Q: How does a nanobody grip a patch of protein made mostly of helices, where greasy side chains lie among polar and charged ones? The target is a response regulator from Gemmataceae.

Target sequence: MARVLLIDDDPQIRTVCRLLLQCAGFTVTEASNGEEGLRVFGDQPAEVVLCDVFMPGQDGLELIRQLHRQFPEVRIIAMSGGAFAGSMDLLPVARRLGAAAILHKPFQVSEVLETIRRVLDTSTASR

Starting nanobody, the binder: QVKLQQSGGGLVQPGGSLRLSCAASESIPSFLAMGWYRQAPGNQRELVATIVLEDFINYADSVKGRFTISRDNAKNTVYLQMNNLEPGDTAVYYCNLKLLLGGYTLLDYWGQGTQVTVSS

The two are predicted to dock like this:
């Protein structure tokens, strides 16, 4: 049973994603910003972090950098809500900072679950 | 408005089996998640089994290996096969379907409840 930390400043998105993940069999912790995310992760480490990179104040990219430096084994999925062209520019940045994948908002529910499965399978396959 | 009709249930001896059914008035592939919950007298309603999409399934620890959730898209029905029933499984069982609308609005639809009684 994998743990997912969900970091997004939109409570409606957090509620929907949490319920989806719990119904799919994941244990879920939540945070509304990057500072809270680091604290929650420290208290209950997760195998996957699903993080919005476009939270106010650029918290998401800095969070990815800090988590990857401190916990290189964690799989980070960056969520992006920008325009297609803007999202393309930020994907390479999030990847360089340590994100294992990116999801574009608004995302399909299936994309969330398939992406998590993929990043966990990639970790298994690298054995 | 989505309507859920539950069937199945009843009285059974320990070790017996029952299958619960929950038929939806709308196509079930439209729903984000489907599941079964139960409530015994004096307790809070608890998750029994859920399925998201076709293959993300979650079971409560107390029913793993004994219960199986499944769905039949052609019949718009979700099932709970309950095997090796124990007195602790006695409860009212509710089906739940969750629909996600645009703007991340989540709607819950609940069945009317079906009594399952396991007696010695």
């Amino acid at each position: 049973m994998a743990r997912v930390l969900l970091i997004d400043d939109d409570p409606q998105i957090r509620t929907v994603c949490r319920l989806l993940l719990q119904c799919a069999g994941f244990t879920v912790t939540e945070a509304s910003n990057g500072e809270e995310g680091l604290r929650v992760f420290g208290d209950q480490p997760a195998e996957v972090v699903l993080c919005d990179v476009f939270m106010p104040g650029q918290d998401g990219l800095e969070l990815i950098r800090q988590l990857h430096r401190q916990f290189p084994e964690v799989r980070i999925i960056a969520m992006s809500g920008g325009a297609f062209a803007g999202s393309m520019d930020l994907l390479p940045v999030a990847r360089r900072l340590g994100a294992a994948a990116i999801l574009h908002k608004p995302f399909q529910v299936s994309e969330v679950l398939e992406t998590i499965r993929r990043v966990l399978d990639t970790s298994t396959a690298s054995r | 408005q989505v309507k859920l009709q539950q069937s199945g249930g009843g009285l059974v001896q320990p070790g017996g089996s029952l299958r619960l059914s929950c038929a939806a008035s709308e196509s079930i592939p439209s729903f984000l998640a489907m599941g079964w919950y139960r409530q015994a007298p004096g307790n809070q309603r608890e998750l029994v089994a859920t399925i998201v999409l076709e293959d993300f399934i979650n079971y409560a620890d107390s029913v793993k290996g004994r219960f199986t959730i499944s769905r039949d898209n052609a019949k718009n029905t979700v099932y709970l096969q309950m095997n090796n029933l124990e007195p602790g499984d006695t409860a009212v069982y509710y089906c739940n379907l969750k629909l996600l609308l645009g703007g991340y609005t989540l709607l819950d639809y609940w069945g009317q409840g079906t009594q399952v009684t396991v007696s010695s």

A: It has to cover nonpolar surface without stranding polar groups away from water. The structures here are computed, and every effect on binding is a prediction drawn from them, not a measurement. Numbering runs sequentially along each chain, with no antibody scheme. Each variant is compared with the parent sequence, meaning the best design so far.

Q: Binder D55, in CDR2, forms a salt bridge with target R117. What does D55->F do to affinity?

A: It is predicted to lower it, so D55 stays. The variant has no reliable docked position. Trading a charge pair for a bulky, greasy ring may be the cost.

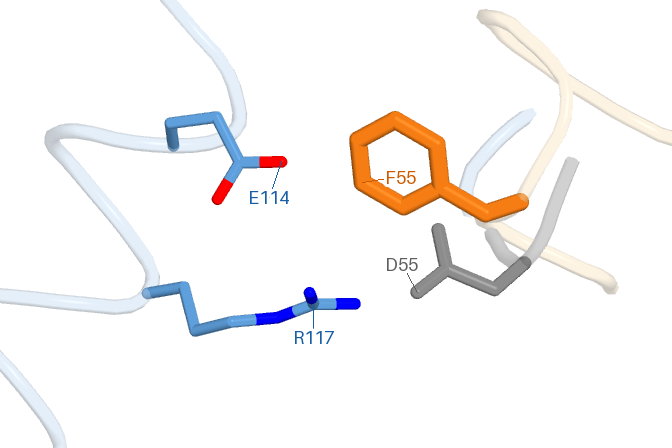
D55->F overlaid on the parent pose near target E114 and R117, with the old side chain gray, the new one orange and target residues blue. In every panel, a dashed line is a polar contact in that particular model; some don't hold up in repeat predictions, and the text doesn't count them.

Q: Binder Y104, in CDR3, lies against target Q12, I13 and P106. It hydrogen-bonds to the backbone of target F107, and through its own backbone to Q12. Is Y104->P a help, a hindrance or neither?

A: A major hindrance in the model, with no dependable pose. Proline lacks the aromatic ring, the hydroxyl and the backbone NH, any of which could matter.

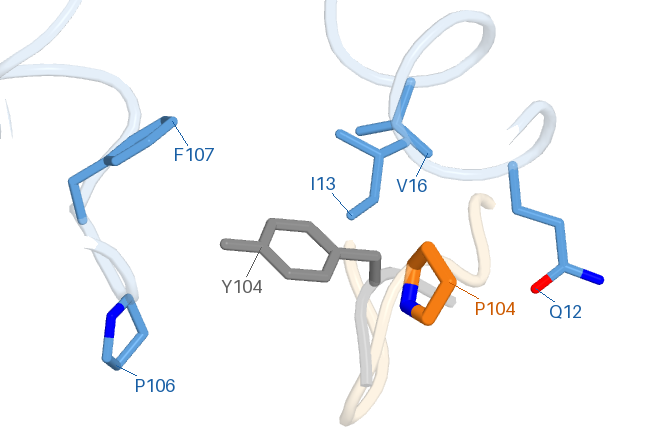
Y104->P beside target Q12, I13, V16, P106 and F107.

Q: Is Y104->H, at that same position, worth it?

A: Probably not: binding is predicted to fall sharply, and the placement is again uncertain. Histidine is aromatic, but perhaps too short and polar to stand in for tyrosine.

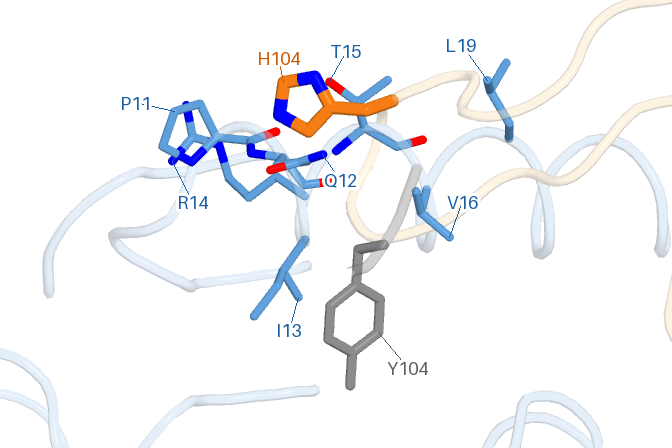
Y104->H overlaid on the parent pose near target Q12, I13 and V16.

Q: Binder L106, in CDR3, touches target L19. Is L106->V favourable?

A: Yes, it is predicted to be, and it enters the parent sequence. Valine still meets L19, although binder Y104 loses its hydrogen bond to F107. A shorter side chain may sit more comfortably, but the contacts do not explain the gain.

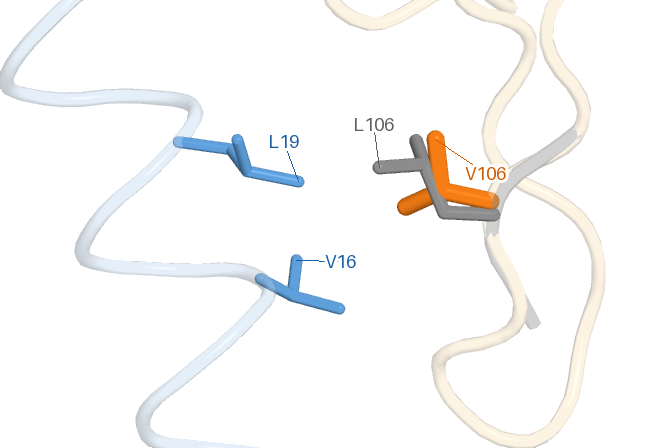
L106->V with target V16 and L19.

Q: Binder Y104 now rests against target I13 and V16. How does Y104->G affect affinity?

A: Computed affinity drops steeply, and no convincing pose emerges. Removing the side chain presumably leaves that nonpolar patch uncovered and loosens the loop.

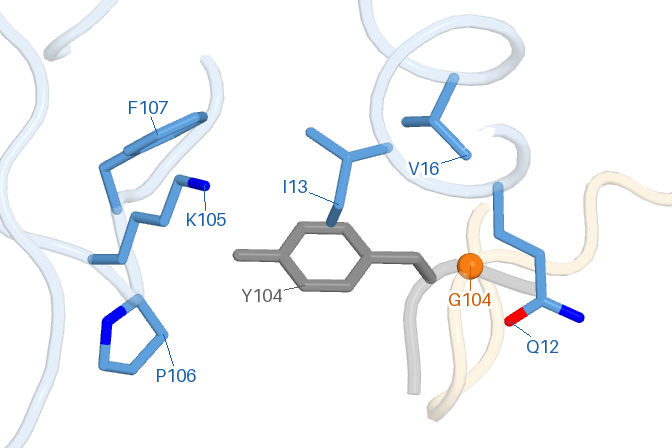
Y104->G near target Q12, I13, V16 and F107.

Q: In CDR2, binder V52 contacts target L20, C23, A24 and L113, while binder N58 hydrogen-bonds to the Q22 backbone and touches G25. What is the verdict on V52->M/N58->I?

A: A large predicted hindrance, with no trustworthy pose. Methionine may crowd a snug site, and isoleucine's side chain cannot hydrogen-bond, but the two effects cannot be separated.

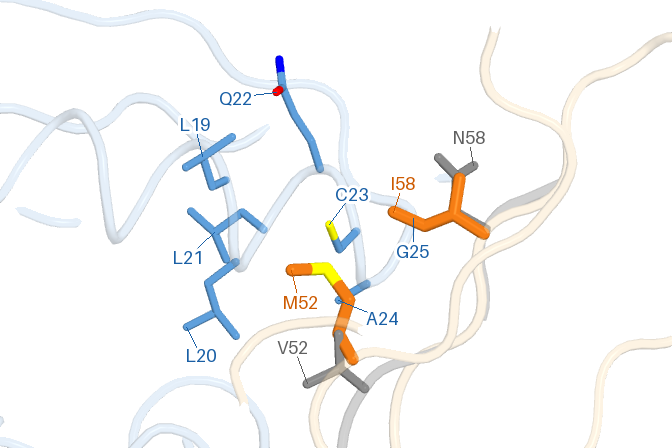
V52->M/N58->I overlaid on the parent pose along target L19 to G25.

Q: Binder T50, also in CDR2, touches target C23 and hydrogen-bonds to its backbone. Is T50->F worth making?

A: Probably not, as much weaker binding is expected. The model cannot place this variant with confidence. A phenyl ring gives up the hydrogen bond and is probably too big so close to the helix.

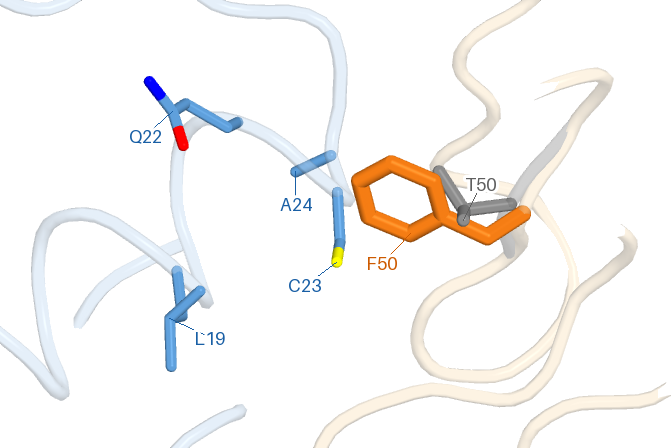
T50->F overlaid on the parent pose near target L19, Q22, C23 and A24.

Q: Binder K98, in CDR3, lies against target C23. Would K98->L be favourable?

A: Yes, by prediction, and it is carried forward. Leucine meets target L19, and binder L32, L47 and L53 pick up contacts with target V16, C23 and L20, respectively. Removing a charge from greasy surroundings plausibly helps. Binder T50 loses its packing against C23, V52 loses L113, and the D55 salt bridge to R117 disappears, so that charge pair seems dispensable here.

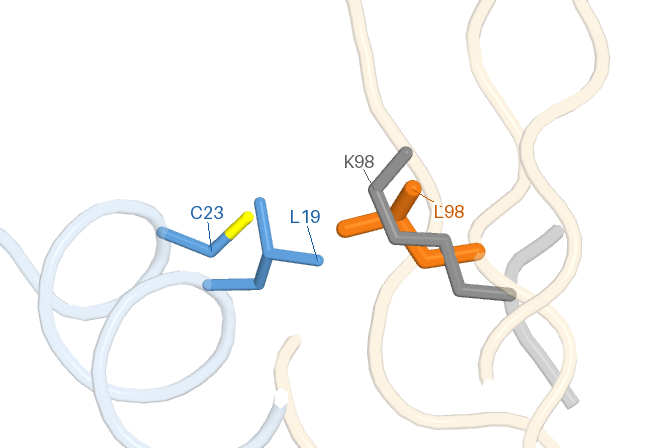
K98->L with target L19 and C23.

Q: Binder L53, in CDR2, touches target L20, V109, S110 and L113. What does L53->I do to affinity?

A: It raises predicted affinity and joins the parent sequence. Isoleucine keeps L20, V109 and S110 but lets go of L113. Its branching may suit the loop better, though the contacts offer no clear explanation.

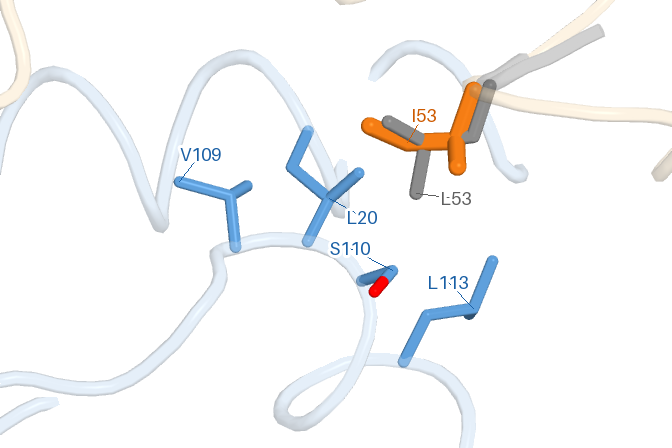
L53->I among target L20, V109, S110 and L113.

Q: Binder E54, in CDR2, sits near the like-charged target E114, and binder D108, in CDR3, has no lasting target contact. Does E54->G/D108->E help or hinder?

A: It helps in the model, and both substitutions are kept. Neither new residue holds a steady contact, but binder V52 regains target L113. Relief of repulsion from E114 is a plausible reason, although neither substitution is examined alone.

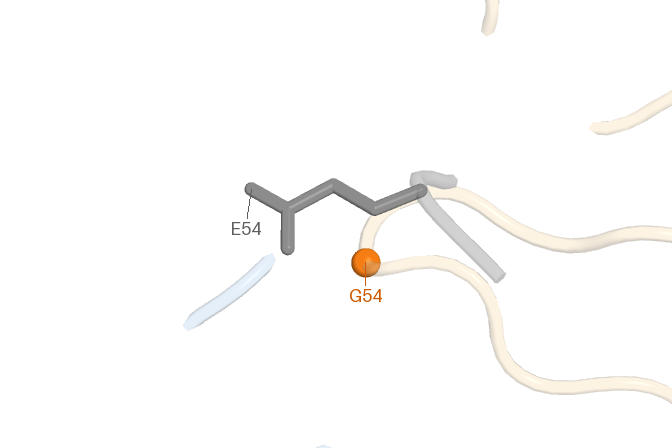
E54->G, with no target residue close enough to be drawn.

Q: In CDR2, binder I53 now touches target S110, and binder F56 lies against target A24, L113 and R117. Is I53->N/F56->W worthwhile?

A: Probably not; the predicted loss is large. Asparagine still meets S110, while tryptophan keeps the old contacts, reaches target F26 and hydrogen-bonds to the A24 backbone. Elsewhere, binder L32 loses target V16 and L19, and binder T105 loses its hydrogen bond to Q12. The pair may shift the binder, so that local gains cost contacts farther away.

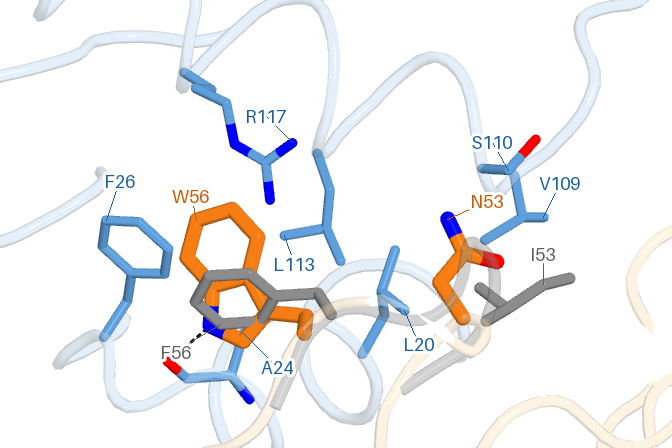
I53->N/F56->W near target A24, F26, S110, L113 and R117.

Q: Binder V52 sits against target C23, A24 and L113. Is V52->Y favourable?

A: No, it is computed to be strongly unfavourable, with no settled pose. Together with the earlier methionine variant, this suggests little room for a larger side chain.

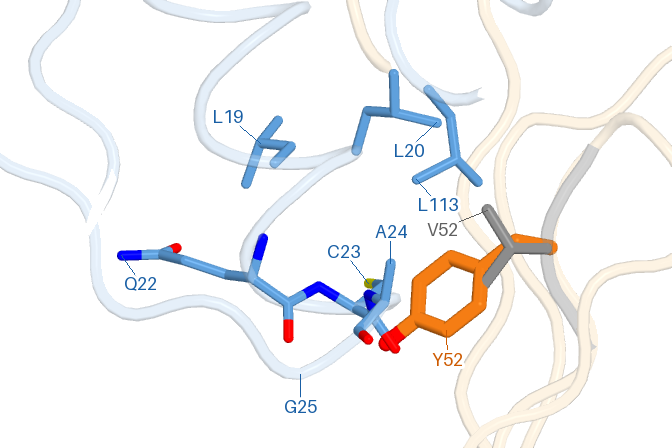
V52->Y overlaid on the parent pose near target L20, C23, A24 and L113.

Q: Binder T105, in CDR3, hydrogen-bonds to target Q12. What does T105->Y do to affinity?

A: Nothing meaningful; predicted affinity holds steady, and the parent sequence is unchanged. Tyrosine only grazes Q12, and binder V52 loses target L113. The threonine's hydrogen bond apparently contributes little.

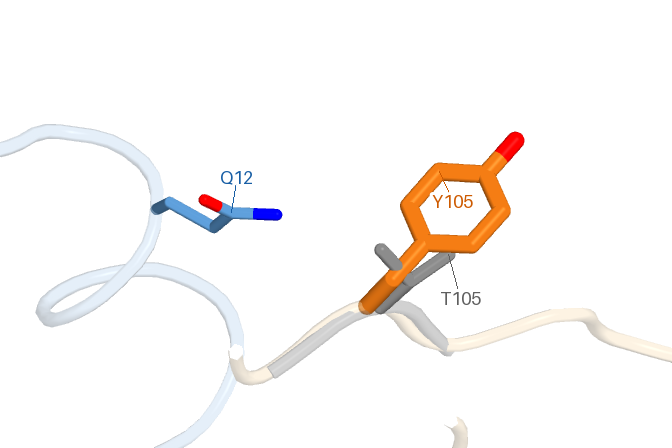
T105->Y beside target Q12.

Q: Binder L98 brushes target L19 and C23. Binder Y104 now contacts target Q12, I13, V16, F107 and V109, and again hydrogen-bonds to the F107 backbone. Is L98->R/Y104->V a help or a hindrance?

A: A severe hindrance by prediction, and the docking is unresolved. Arginine returns a charge to a greasy region, and valine lacks tyrosine's reach. Either or both could be responsible.

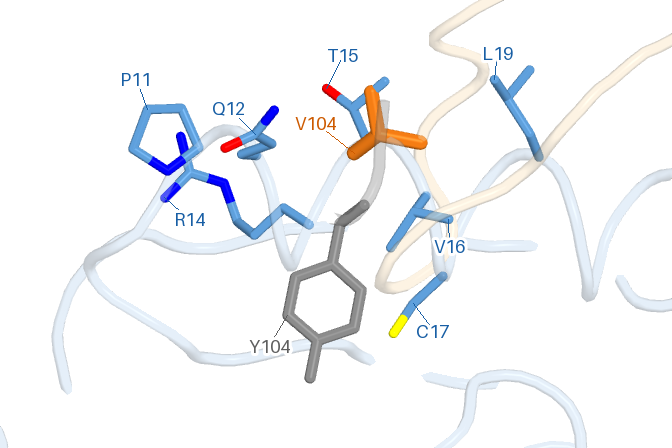
Y104->V overlaid on the parent pose near target Q12, T15, V16 and L19.

Q: With binder Y104 making those same contacts, is Y104->R worth it?

A: Probably not: modelled binding falls a long way. Arginine forms a salt bridge with target D10 and touches and hydrogen-bonds to Q12, but leaves I13, V16, F107 and V109. Binder L100 gains target V16, while L32 loses it and T105 loses its bond to Q12. The new charge pair seems a poor trade for the ring's packing.

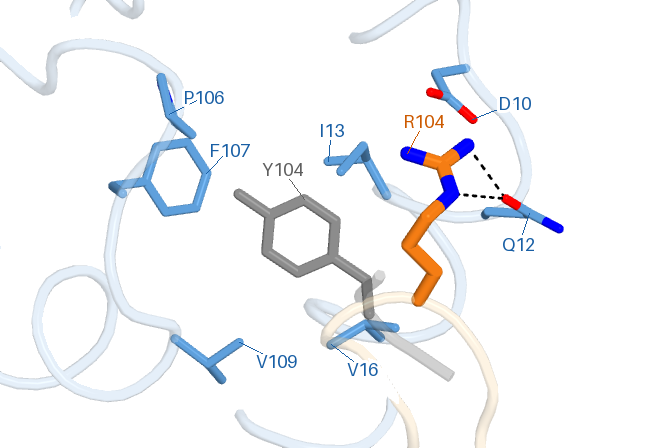
Y104->R with target D10, Q12, I13, V16, F107 and V109.

Q: Is the opposite charge, Y104->D, favourable?

A: No, the prediction is very unfavourable. Aspartate makes only glancing contact with target Q12 and V16. Binder L32 and V106 both lose V16, and T105 loses its bond to Q12. A short, charged group probably cannot cover this largely nonpolar patch.

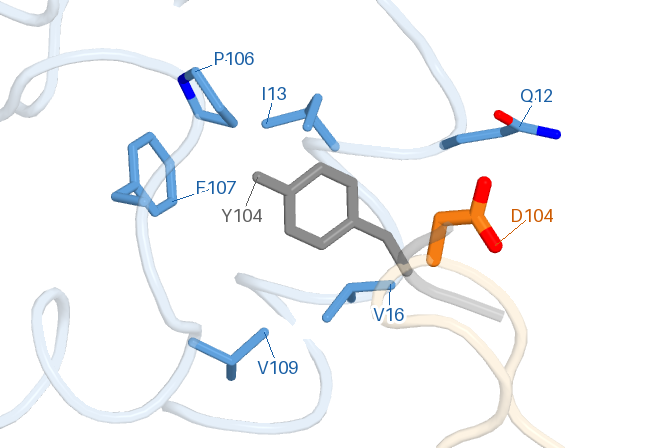
Y104->D near target Q12, I13, V16, F107 and V109.

Q: And what does the uncharged Y104->Q do to affinity?

A: It greatly lowers the expected affinity. Glutamine only skims target Q12 and V16, and the same neighbouring contacts vanish as with aspartate. Charge alone is therefore unlikely to be the problem; no replacement tried here offers tyrosine's broad ring and terminal hydroxyl.

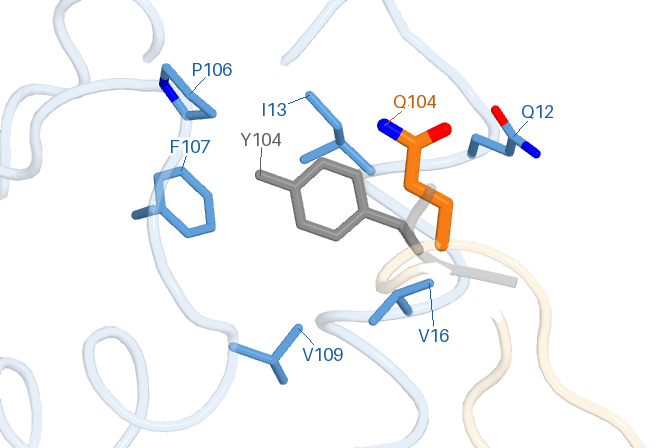
Y104->Q near target Q12, I13, V16, F107 and V109.

Q: Binder N58 now hydrogen-bonds to the target C23 backbone and touches A24, and binder T105 bonds to target Q12. What is the verdict on N58->Y/T105->I?

A: A substantial hindrance in the model, with no credible pose, so neither is kept. Because position 105 tolerates tyrosine, suspicion leans toward the loss of N58, but this pair cannot establish that.

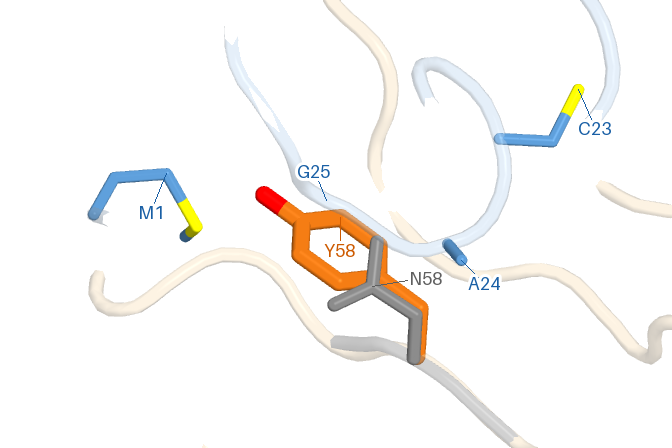
N58->Y overlaid on the parent pose near target C23, A24 and G25.

Q: Which design is best overall?

A: The one carrying L53->I/E54->G/K98->L/L106->V/D108->E. It is predicted to bind far better than the starting nanobody, and its modelled interface is confident.

Final sequence: QVKLQQSGGGLVQPGGSLRLSCAASESIPSFLAMGWYRQAPGNQRELVATIVIGDFINYADSVKGRFTISRDNAKNTVYLQMNNLEPGDTAVYYCNLLLLLGGYTVLEYWGQGTQVTVSS

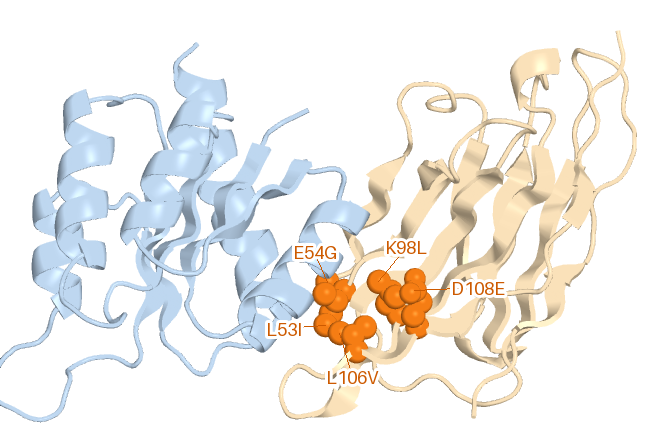
The whole final complex, with the target pale blue, the binder pale orange and the side chains that differ from the start as orange spheres.

Q: What does this target want from a binder?

A: The predictions favour a close nonpolar fit, edged with hydrogen bonds to the target backbone. The clearest preference is for tyrosine at binder position 104, covering target Q12, I13, V16, F107 and V109 and bonding to the F107 backbone. Binder L32 and V106 cover target V16 and L19 beside it, with leucine preferred to lysine at binder position 98.

Around target C23 and A24, the models favour compact binder residues: V52 for packing, and T50 and N58 for backbone hydrogen bonds, though the case for N58 rests on paired substitutions. Binder I53 meets target S110, and the ring of F56 lies across A24, L113 and R117.

The predictions argue against bulky rings at binder positions 50, 52 and 55, against small, polar or charged replacements for Y104, and, more tentatively, against an acid near target E114. They also caution against chasing a new salt bridge or hydrogen bond at the expense of existing nonpolar contacts.